# Reading a minibinder interface on a PTS subunit IIA

The target is subunit IIA of a PTS sugar transporter from Gammaproteobacteria: MLNDWLNADHIQLCDQVTDWQEAVTLSAQPLLQRGVITADYLTAIFQQHQALGPYYVLAPGIAMPHARPEEGAKALGLSLLKINQGVHFQSEDNDPVFVVVMLSAPDSSSHIDMISQLACSAAGDFA

The starting design is a 65-residue minibinder: SNKEKLKEYYESYKKIIEKKPGAEKALKKLEKFYNYAAERIDDESDEKKFKFFRKVFNSIIRLYQ

Co-folded model of the target and the binder:
Amino acid sequence: MLNDWLNADHIQLCDQVTDWQEAVTLSAQPLLQRGVITADYLTAIFQQHQALGPYYVLAPGIAMPHARPEEGAKALGLSLLKINQGVHFQSEDNDPVFVVVMLSAPDSSSHIDMISQLACSAAGDFA
Amino acid sequence: SNKEKLKEYYESYKKIIEKKPGAEKALKKLEKFYNYAAERIDDESDEKKFKFFRKVFNSIIRLYQ
């Protein structure tokens, strides 16, 4: 499930970041370099966050940034960024964020499946 | 109750998604998540569980807006 989608080469560790924008940008780099997502995908995430707030911060300490598949998701992929000091995404209930998981799925069904399974894995420890 | 509110979110988003062409696979995934969530909020005491599931539904619906 989650382990099937996550490649060890897509796991990054850092001590701190300046803000949520840097966190999202860094988490995207492995997927950008491999052509899993496009630059437009990252832009779409920023635009939607600014318009709607941190809609992808779904569990305490965890952000799961994503956009629509047609906005630049070319293949299935995950990238994980661990931020030791945490960073504020301005979430009501889930800040600070220590883990950013960039999600990519090339179609809407796969995207719903990935979001729901990742979120349920986080909630499983929570529930 | 939070269980009733969760069902209202599910039904509302189902109506949005079913209007889109080729929505059958997406609706199956949405229903699977709803059933998972509804089973876990039978105890009406935990507002944090409801807020979590609400946020996941809201994140999903962004795929169709």
């Amino acid at each position: 499930m989650l382990n099937d989608w996550l490649n060890a080469d897509h796991i990054q560790l850092c001590d701190q970041v300046t803000d949520w924008q840097e966190a999202v940008t860094l988490s995207a780099q492995p997927l950008l370099q491999r052509g899993v997502i496009t630059a437009d995908y990252l832009t779409a995430i920023f635009q939607q966050h600014q318009a709607l707030g941190p809609y992808y911060v779904l569990a305490p300490g965890i952000a799961m940034p994503h956009a629509r598949p047609e906005e630049g998701a070319k293949a299935l992929g995950l990238s994980l960024l661990k931020i030791n000091q945490g960073v504020h995404f301005q979430s009501e209930d889930n800040d600070p964020v220590f883990v950013v998981v960039m999600l990519s799925a090339p179609d809407s069904s796969s995207h719903i499946d990935m979001i729901s399974q990742l979120a349920c894995s986080a909630a499983g420890d929570f529930a | 109750s939070n269980k009733e509110k969760l069902k209202e979110y599910y039904e509302s988003y189902k109506k949005i998604i079913e209007k889109k062409p080729g929505a059958e696979k997406a609706l199956k995934k949405l229903e699977k998540f709803y059933n998972y969530a509804a089973e876990r909020i039978d105890d009406e005491s935990d507002e944090k569980k409801f807020k979590f599931f609400r946020k996941v539904f809201n994140s999903i619906i962004r795929l169709y807006q």

The site combines a helical stretch of the target, including Ser108, Ile112, Asp113, Cys120 and Ala123, with loops bearing Tyr55, Leu58, His66, Arg68 and Asp93. Binder helix 2 lies against the helical stretch, while helix 3 reaches both that stretch and the loops.

All structures and binding outcomes here come from computation, and none has been measured. Each variant is built on and compared with the current lead, initially the starting design.

## 1. Phe33His

What happens when Phe33His puts a smaller, polar ring on helix 2?

Result: Predicted affinity falls. Binder Phe33 rests against target Ser116 and Cys120, and with histidine the complex cannot be modelled reliably. The patch may prefer a nonpolar partner.

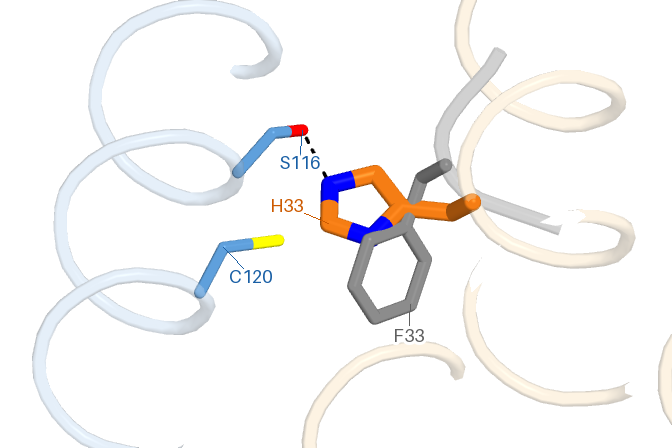
Phe33His is shown beside target Ser116 and Cys120, with the old side chain gray, the new one orange and target residues blue. Dashes in these pictures mark polar contacts in a single prediction; only those that persist from model to model count as bonds in the text.

## 2. Leu63Val

How does the shorter side chain of Leu63Val fare on helix 3?

Result: Predicted binding is about the same, and leucine stays. Valine keeps target His111 and trades Ile112 for Pro69 and Ser108. Elsewhere, binder Ser59 loses its contacts and Arg62 leaves target Leu52, so gains and losses may cancel.

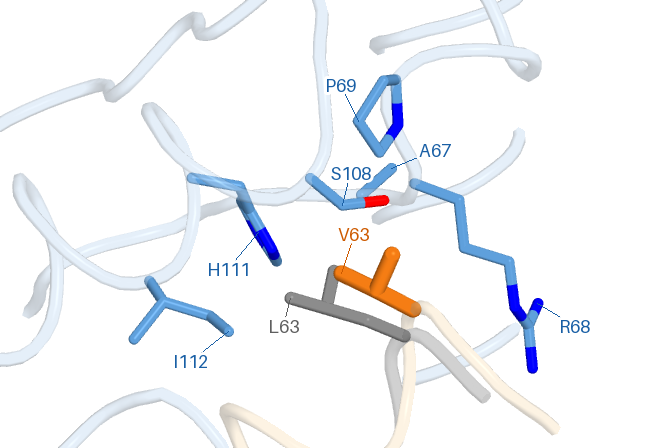
Leu63Val is shown with target Pro69, Ser108, His111 and Ile112.

## 3. Ala26Phe and Lys29Ile

What if Ala26Phe and Lys29Ile make helix 2 more hydrophobic?

Result: The variant scores below the current lead. Binder Ala26 only grazes the target, while Lys29 contacts target Ile112 and forms a salt bridge with Asp113. The pair yields no dependable binding arrangement, and neither replacement can be blamed alone.

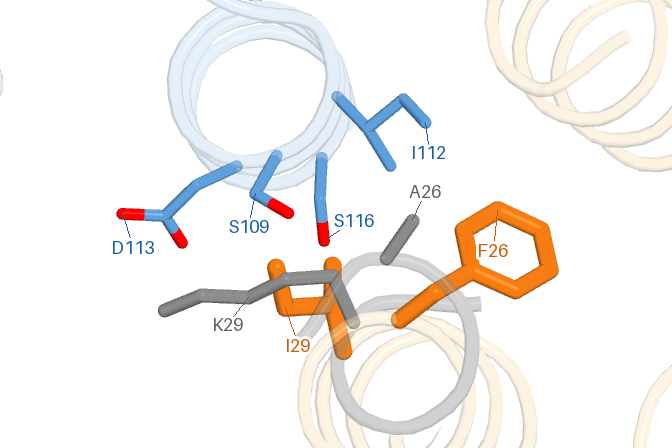
Ala26Phe and Lys29Ile appear with target Ser109, Ile112, Asp113 and Ser116.

## 4. Phe33Tyr

Phe33Tyr adds just a hydroxyl to the ring. Does it matter?

Result: Predicted binding is weaker. Phenylalanine lies on target Ser116 and Cys120, whereas the tyrosine variant cannot be placed with confidence. As with histidine, added polarity may suit this spot poorly.

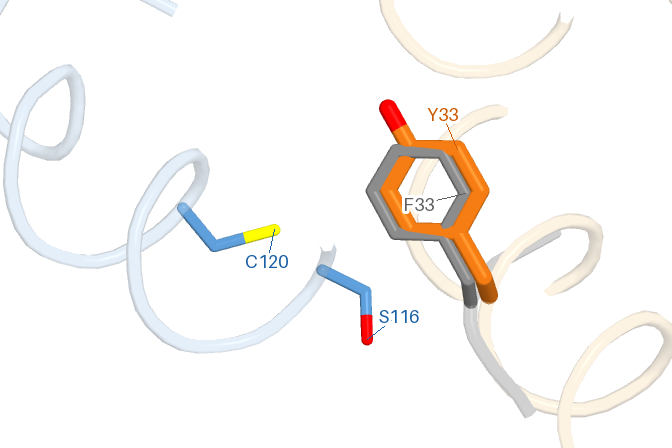
Phe33Tyr is drawn beside target Ser116 and Cys120.

## 5. Ala26Asp

What does a short acidic side chain, Ala26Asp, do on helix 2?

Result: Predicted affinity rises sharply, and this variant becomes the current lead. Alanine hardly reaches target Ser109 and Ile112. Aspartate contacts both and hydrogen-bonds to target Ser108 and the backbone of Ser109. These serines begin a helix, where free backbone NH groups commonly welcome a carboxylate. That probably outweighs losing the salt bridge from binder Lys55 to target Asp93.

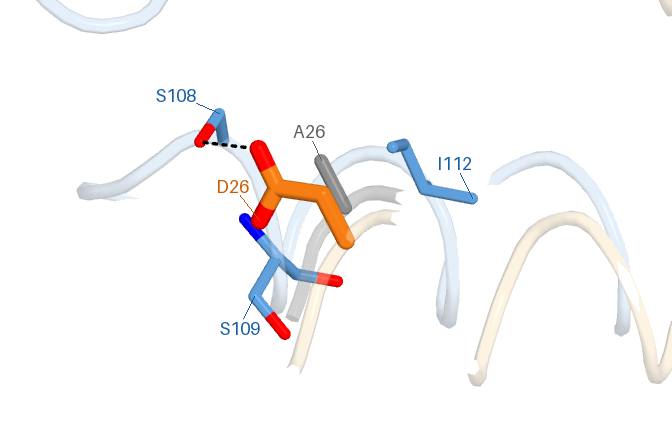
Ala26Asp is shown with target Ser108, Ser109 and Ile112.

## 6. Phe52Glu and Ser59Lys

How does helix 3 respond to the charges of Phe52Glu and Ser59Lys?

Result: The variant is predicted to bind far more weakly. In the current lead, binder Phe52 sits among target Leu58, Ala59, Ala119, Ala123 and Phe126, and binder Ser59 hydrogen-bonds to target His66. No reliable complex emerges after the change. Charge in that nonpolar pocket is a plausible cause, though the lysine may contribute.

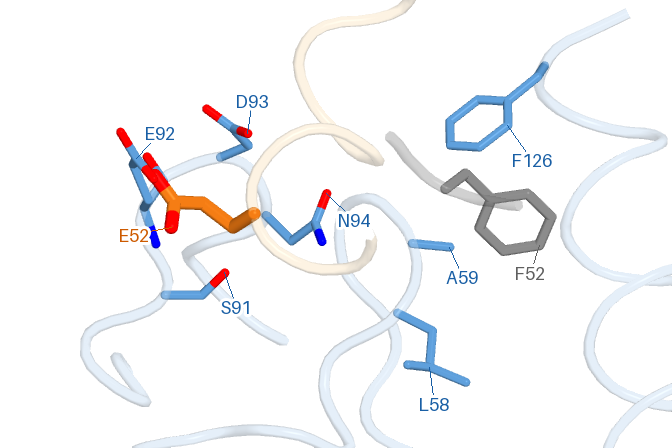
Phe52Glu, overlaid on the earlier design's pose, appears with target Leu58, Ala59, Asp93 and Phe126.

## 7. Lys29Glu and Ser59Asn

What follows when Lys29Glu reverses a charge and Ser59Asn introduces an amide?

Result: Predicted binding is stronger, and both replacements join the current lead. Asparagine keeps the hydrogen bond to target His66, adds one to the backbone of Tyr55, and touches Leu58 and Ile115. Glutamate adds contact with target Ser109 but turns the Asp113 salt bridge into a meeting of like charges. The asparagine looks helpful, but the two effects cannot be separated.

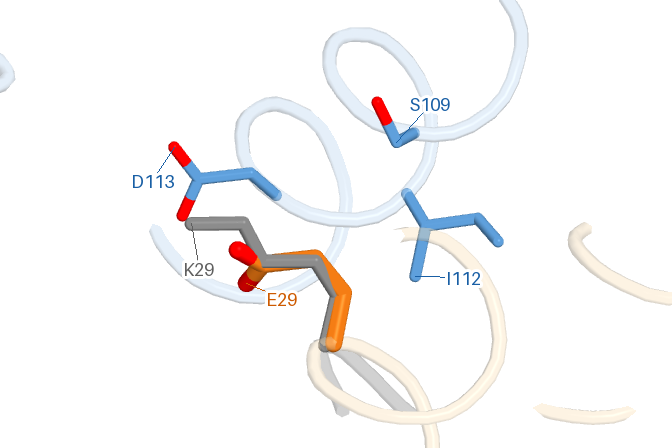
Lys29Glu is drawn with target Ser109, Ile112 and Asp113.

## 8. Tyr64Ile

Near the end of helix 3, what does Tyr64Ile change?

Result: Predicted affinity falls. Tyrosine only brushes target Ser108 and Ile112, while isoleucine settles against Ile112. However, binder Asp26 and Leu63 both stop packing against target Ser108, which may cost more than the new contact offers.

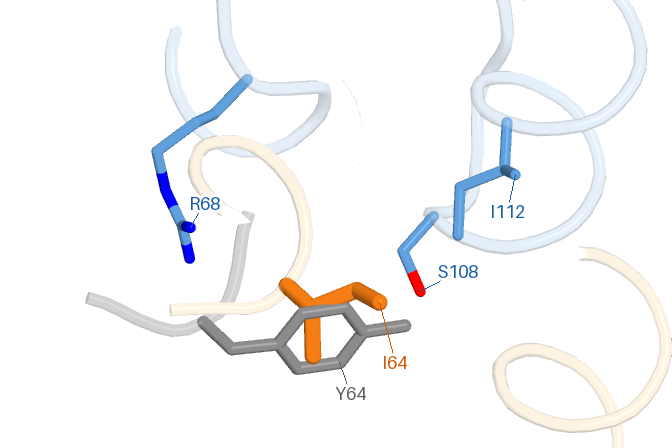
Tyr64Ile appears beside target Arg68, Ser108 and Ile112.

## 9. Glu29Ile

What happens when Glu29Ile removes the negative charge beside target Asp113?

Result: Predicted binding is much weaker. Isoleucine touches the same target residues, Ser109, Ile112 and Asp113, so the local contacts do not explain the drop. Farther away, binder Asn59 loses its packing with target Leu58 and Ile115, perhaps reflecting a shift in how the binder sits.

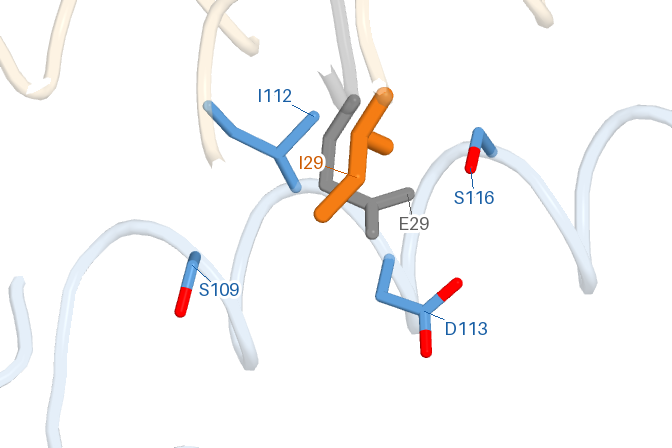
Glu29Ile is shown with target Ser109, Ile112, Asp113 and Ser116.

## 10. Phe52Trp

How does the target's nonpolar pocket receive the larger ring of Phe52Trp?

Result: This variant scores below the current lead. Tryptophan keeps target Ala119 and Ala123 and hydrogen-bonds to the backbone of Leu58, but gives up packing against Leu58 and Phe126. Its shape may fit the pocket less well.

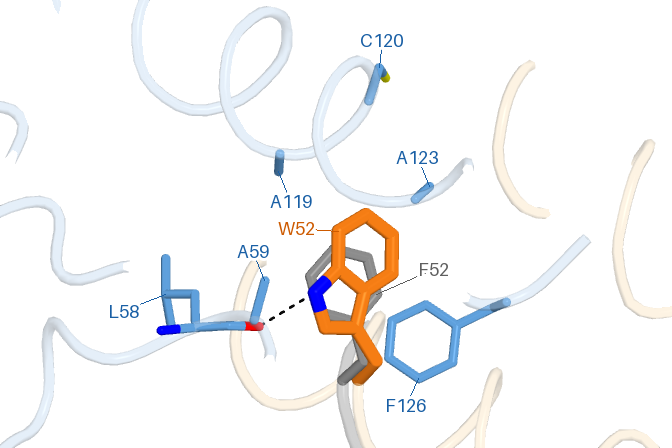
Phe52Trp is drawn among target Leu58, Ala119, Ala123 and Phe126.

## 11. Phe52Tyr

And what does Phe52Tyr do in the same pocket?

Result: The variant is predicted to bind more tightly and becomes the current lead. Tyrosine preserves the contacts with target Leu58, Ala119, Ala123 and Phe126, adds Ala59, and hydrogen-bonds to the backbone of Ala119. Binder Tyr36 also gains a hydrogen bond to the backbone of target Cys120. The likely advantage is a ring that still fits, with a partner for its hydroxyl.

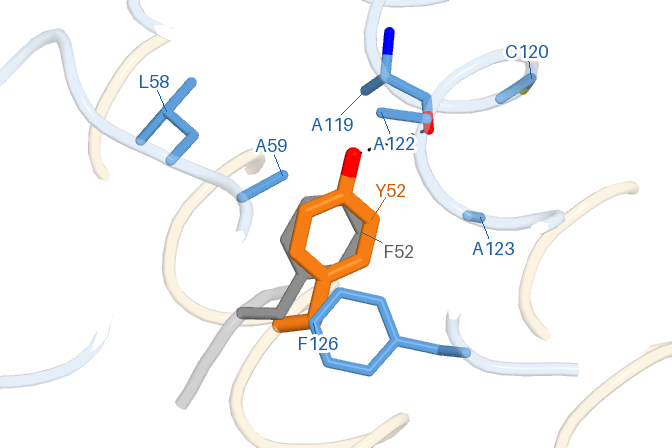
Phe52Tyr is drawn among target Leu58, Ala59, Ala119, Ala123 and Phe126.

## 12. Glu29Thr

Glu29Thr offers a short, uncharged polar side chain. How does it compare?

Result: Predicted affinity falls steeply. Threonine keeps target Ile112 but loses Ser109 and Asp113. Binder Asp26 also loses its hydrogen bonds to target Ser108 and the Ser109 backbone, though it gains another to Ser109. Threonine and isoleucine both branch near the backbone, which helices tend to disfavor, and that may contribute to both outcomes.

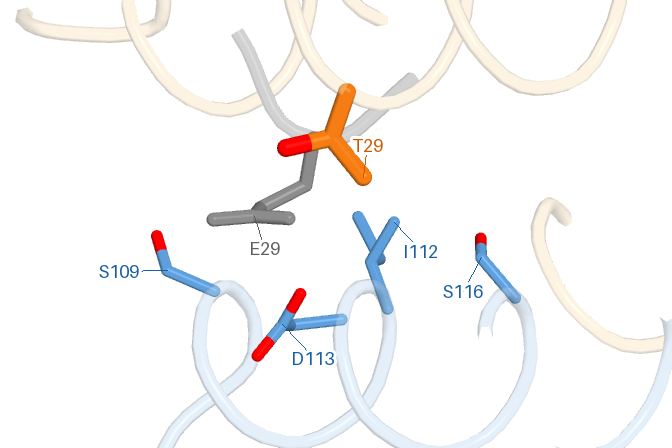
Glu29Thr appears with target Ser109, Ile112, Asp113 and Ser116.

## 13. Tyr36Pro

What is the effect of Tyr36Pro on helix 2?

Result: It scores far below the current lead. Tyrosine lies against target Cys120 and hydrogen-bonds to its backbone, while the proline variant has no trustworthy modelled complex. Proline cannot donate that bond and probably distorts the helix too.

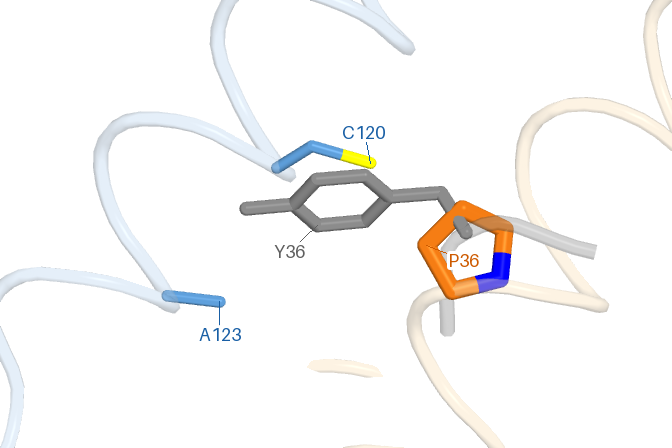
Tyr36Pro is shown beside target Cys120 and Ala123.

## 14. Phe33Ile

Phe33Ile stays nonpolar but has no ring. What follows?

Result: Predicted binding is weaker. Isoleucine touches target Ser116 but no longer Cys120, and binder Phe53 and Ile60 lose target Ala123 and Ile115, respectively. Taken with histidine and tyrosine, this suggests that the position needs both reach and nonpolar character.

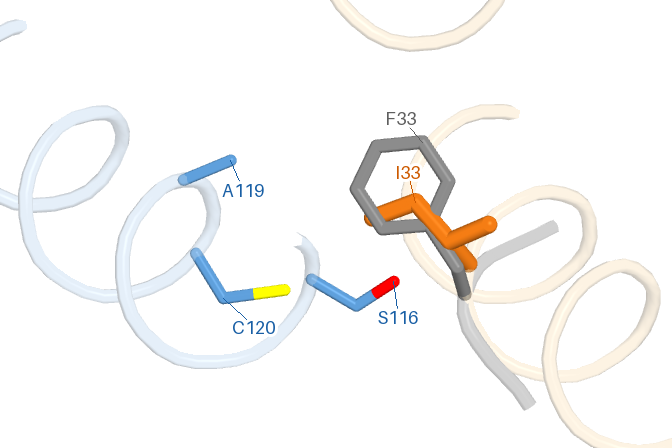
Phe33Ile is drawn with target Ser116, Ala119 and Cys120.

## 15. Lys25Ala and Lys32Asn

Do Lys25Ala and Lys32Asn, at the interface's edge on helix 2, make a difference?

Result: Predicted affinity falls. Binder position 25 skims target Ser109 before and after, and position 32 loses only a glancing contact with target Asp113. These contacts do not explain the decline, and neither replacement is tested alone.

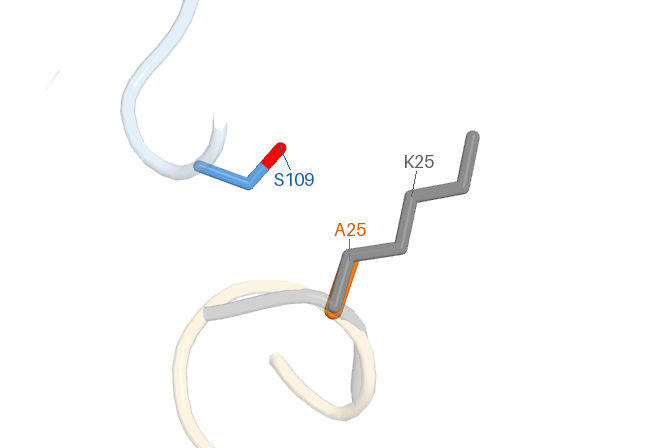
Lys25Ala appears beside target Ser109.

## 16. Leu63Phe

What happens when Leu63Phe brings a ring toward the target's loops?

Result: The variant is predicted to bind more weakly. Phenylalanine keeps target His111, leaves Ser108 and reaches His66, Ala67 and Arg68. Leucine in the current lead touches target Ser108, as does the earlier valine, so that contact may matter more than the added ones.

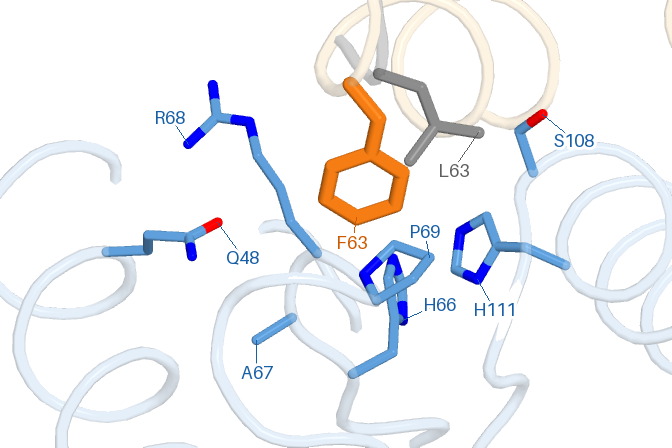
Leu63Phe is shown with target His66, Ala67, Arg68, Ser108 and His111.

## 17. Lys32Ile and Asn59His

How do Lys32Ile on helix 2 and Asn59His on helix 3 fare together?

Result: Predicted binding is far weaker. Histidine retains target Leu58 and the hydrogen bond to His66, but touches Tyr55 without bonding to its backbone. Isoleucine makes no lasting target contact, and binder Tyr36 loses its hydrogen bond to target Cys120. The missing bonds may matter, but so may binder Lys32, since both variants replacing it score below the current lead.

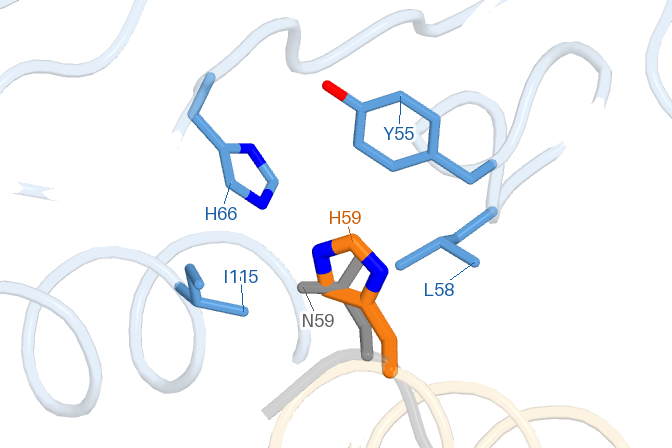
Asn59His is drawn with target Tyr55, Leu58, His66 and Ile115.

## The resulting design

The best design is variant 11, which carries Ala26Asp, Lys29Glu, Phe52Tyr and Ser59Asn. Its interface is modelled with confidence, and it is predicted to bind far more tightly than the starting design.

Its sequence is: SNKEKLKEYYESYKKIIEKKPGAEKDLKELEKFYNYAAERIDDESDEKKFKYFRKVFNNIIRLYQ

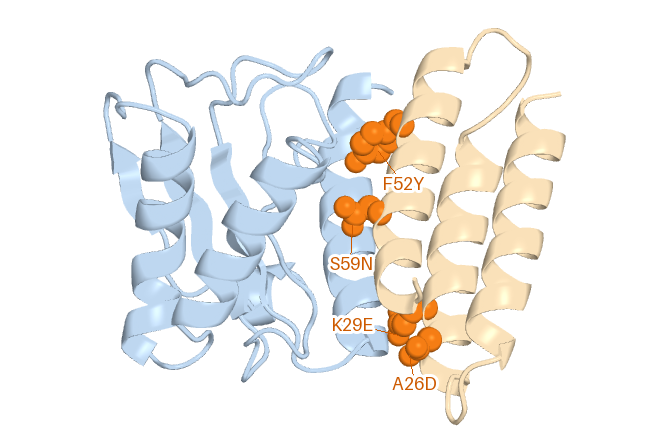
The whole final complex is shown with the target pale blue, the binder pale orange and side chains that differ from the start as orange spheres.

## What does this target want from a binder?

On binder helix 2, the predictions favor aspartate at 26, hydrogen-bonding to target Ser108 and Ser109. Position 29 does better with glutamate than with isoleucine or threonine, despite nearby target Asp113. Binder Phe33 and Tyr36 supply rings that cover target Cys120.

On binder helix 3, they favor tyrosine at 52, filling the nonpolar pocket while bonding to the target backbone. Asparagine at 59 links target Tyr55 and His66, although its gain is seen only together with Lys29Glu. Position 63 suits a modest aliphatic side chain, and position 64 prefers tyrosine to isoleucine.

The predictions discourage polar rings or isoleucine at binder position 33, proline at 36, tryptophan at 52 and phenylalanine at 63. Paired replacements also caution against large hydrophobic residues at 26 and 29, charges at 52 and 59, and removing the lysines at 25 and 32. Overall, they favor polar groups that find hydrogen-bond partners, especially on the target backbone, while the nonpolar packing stays largely in place.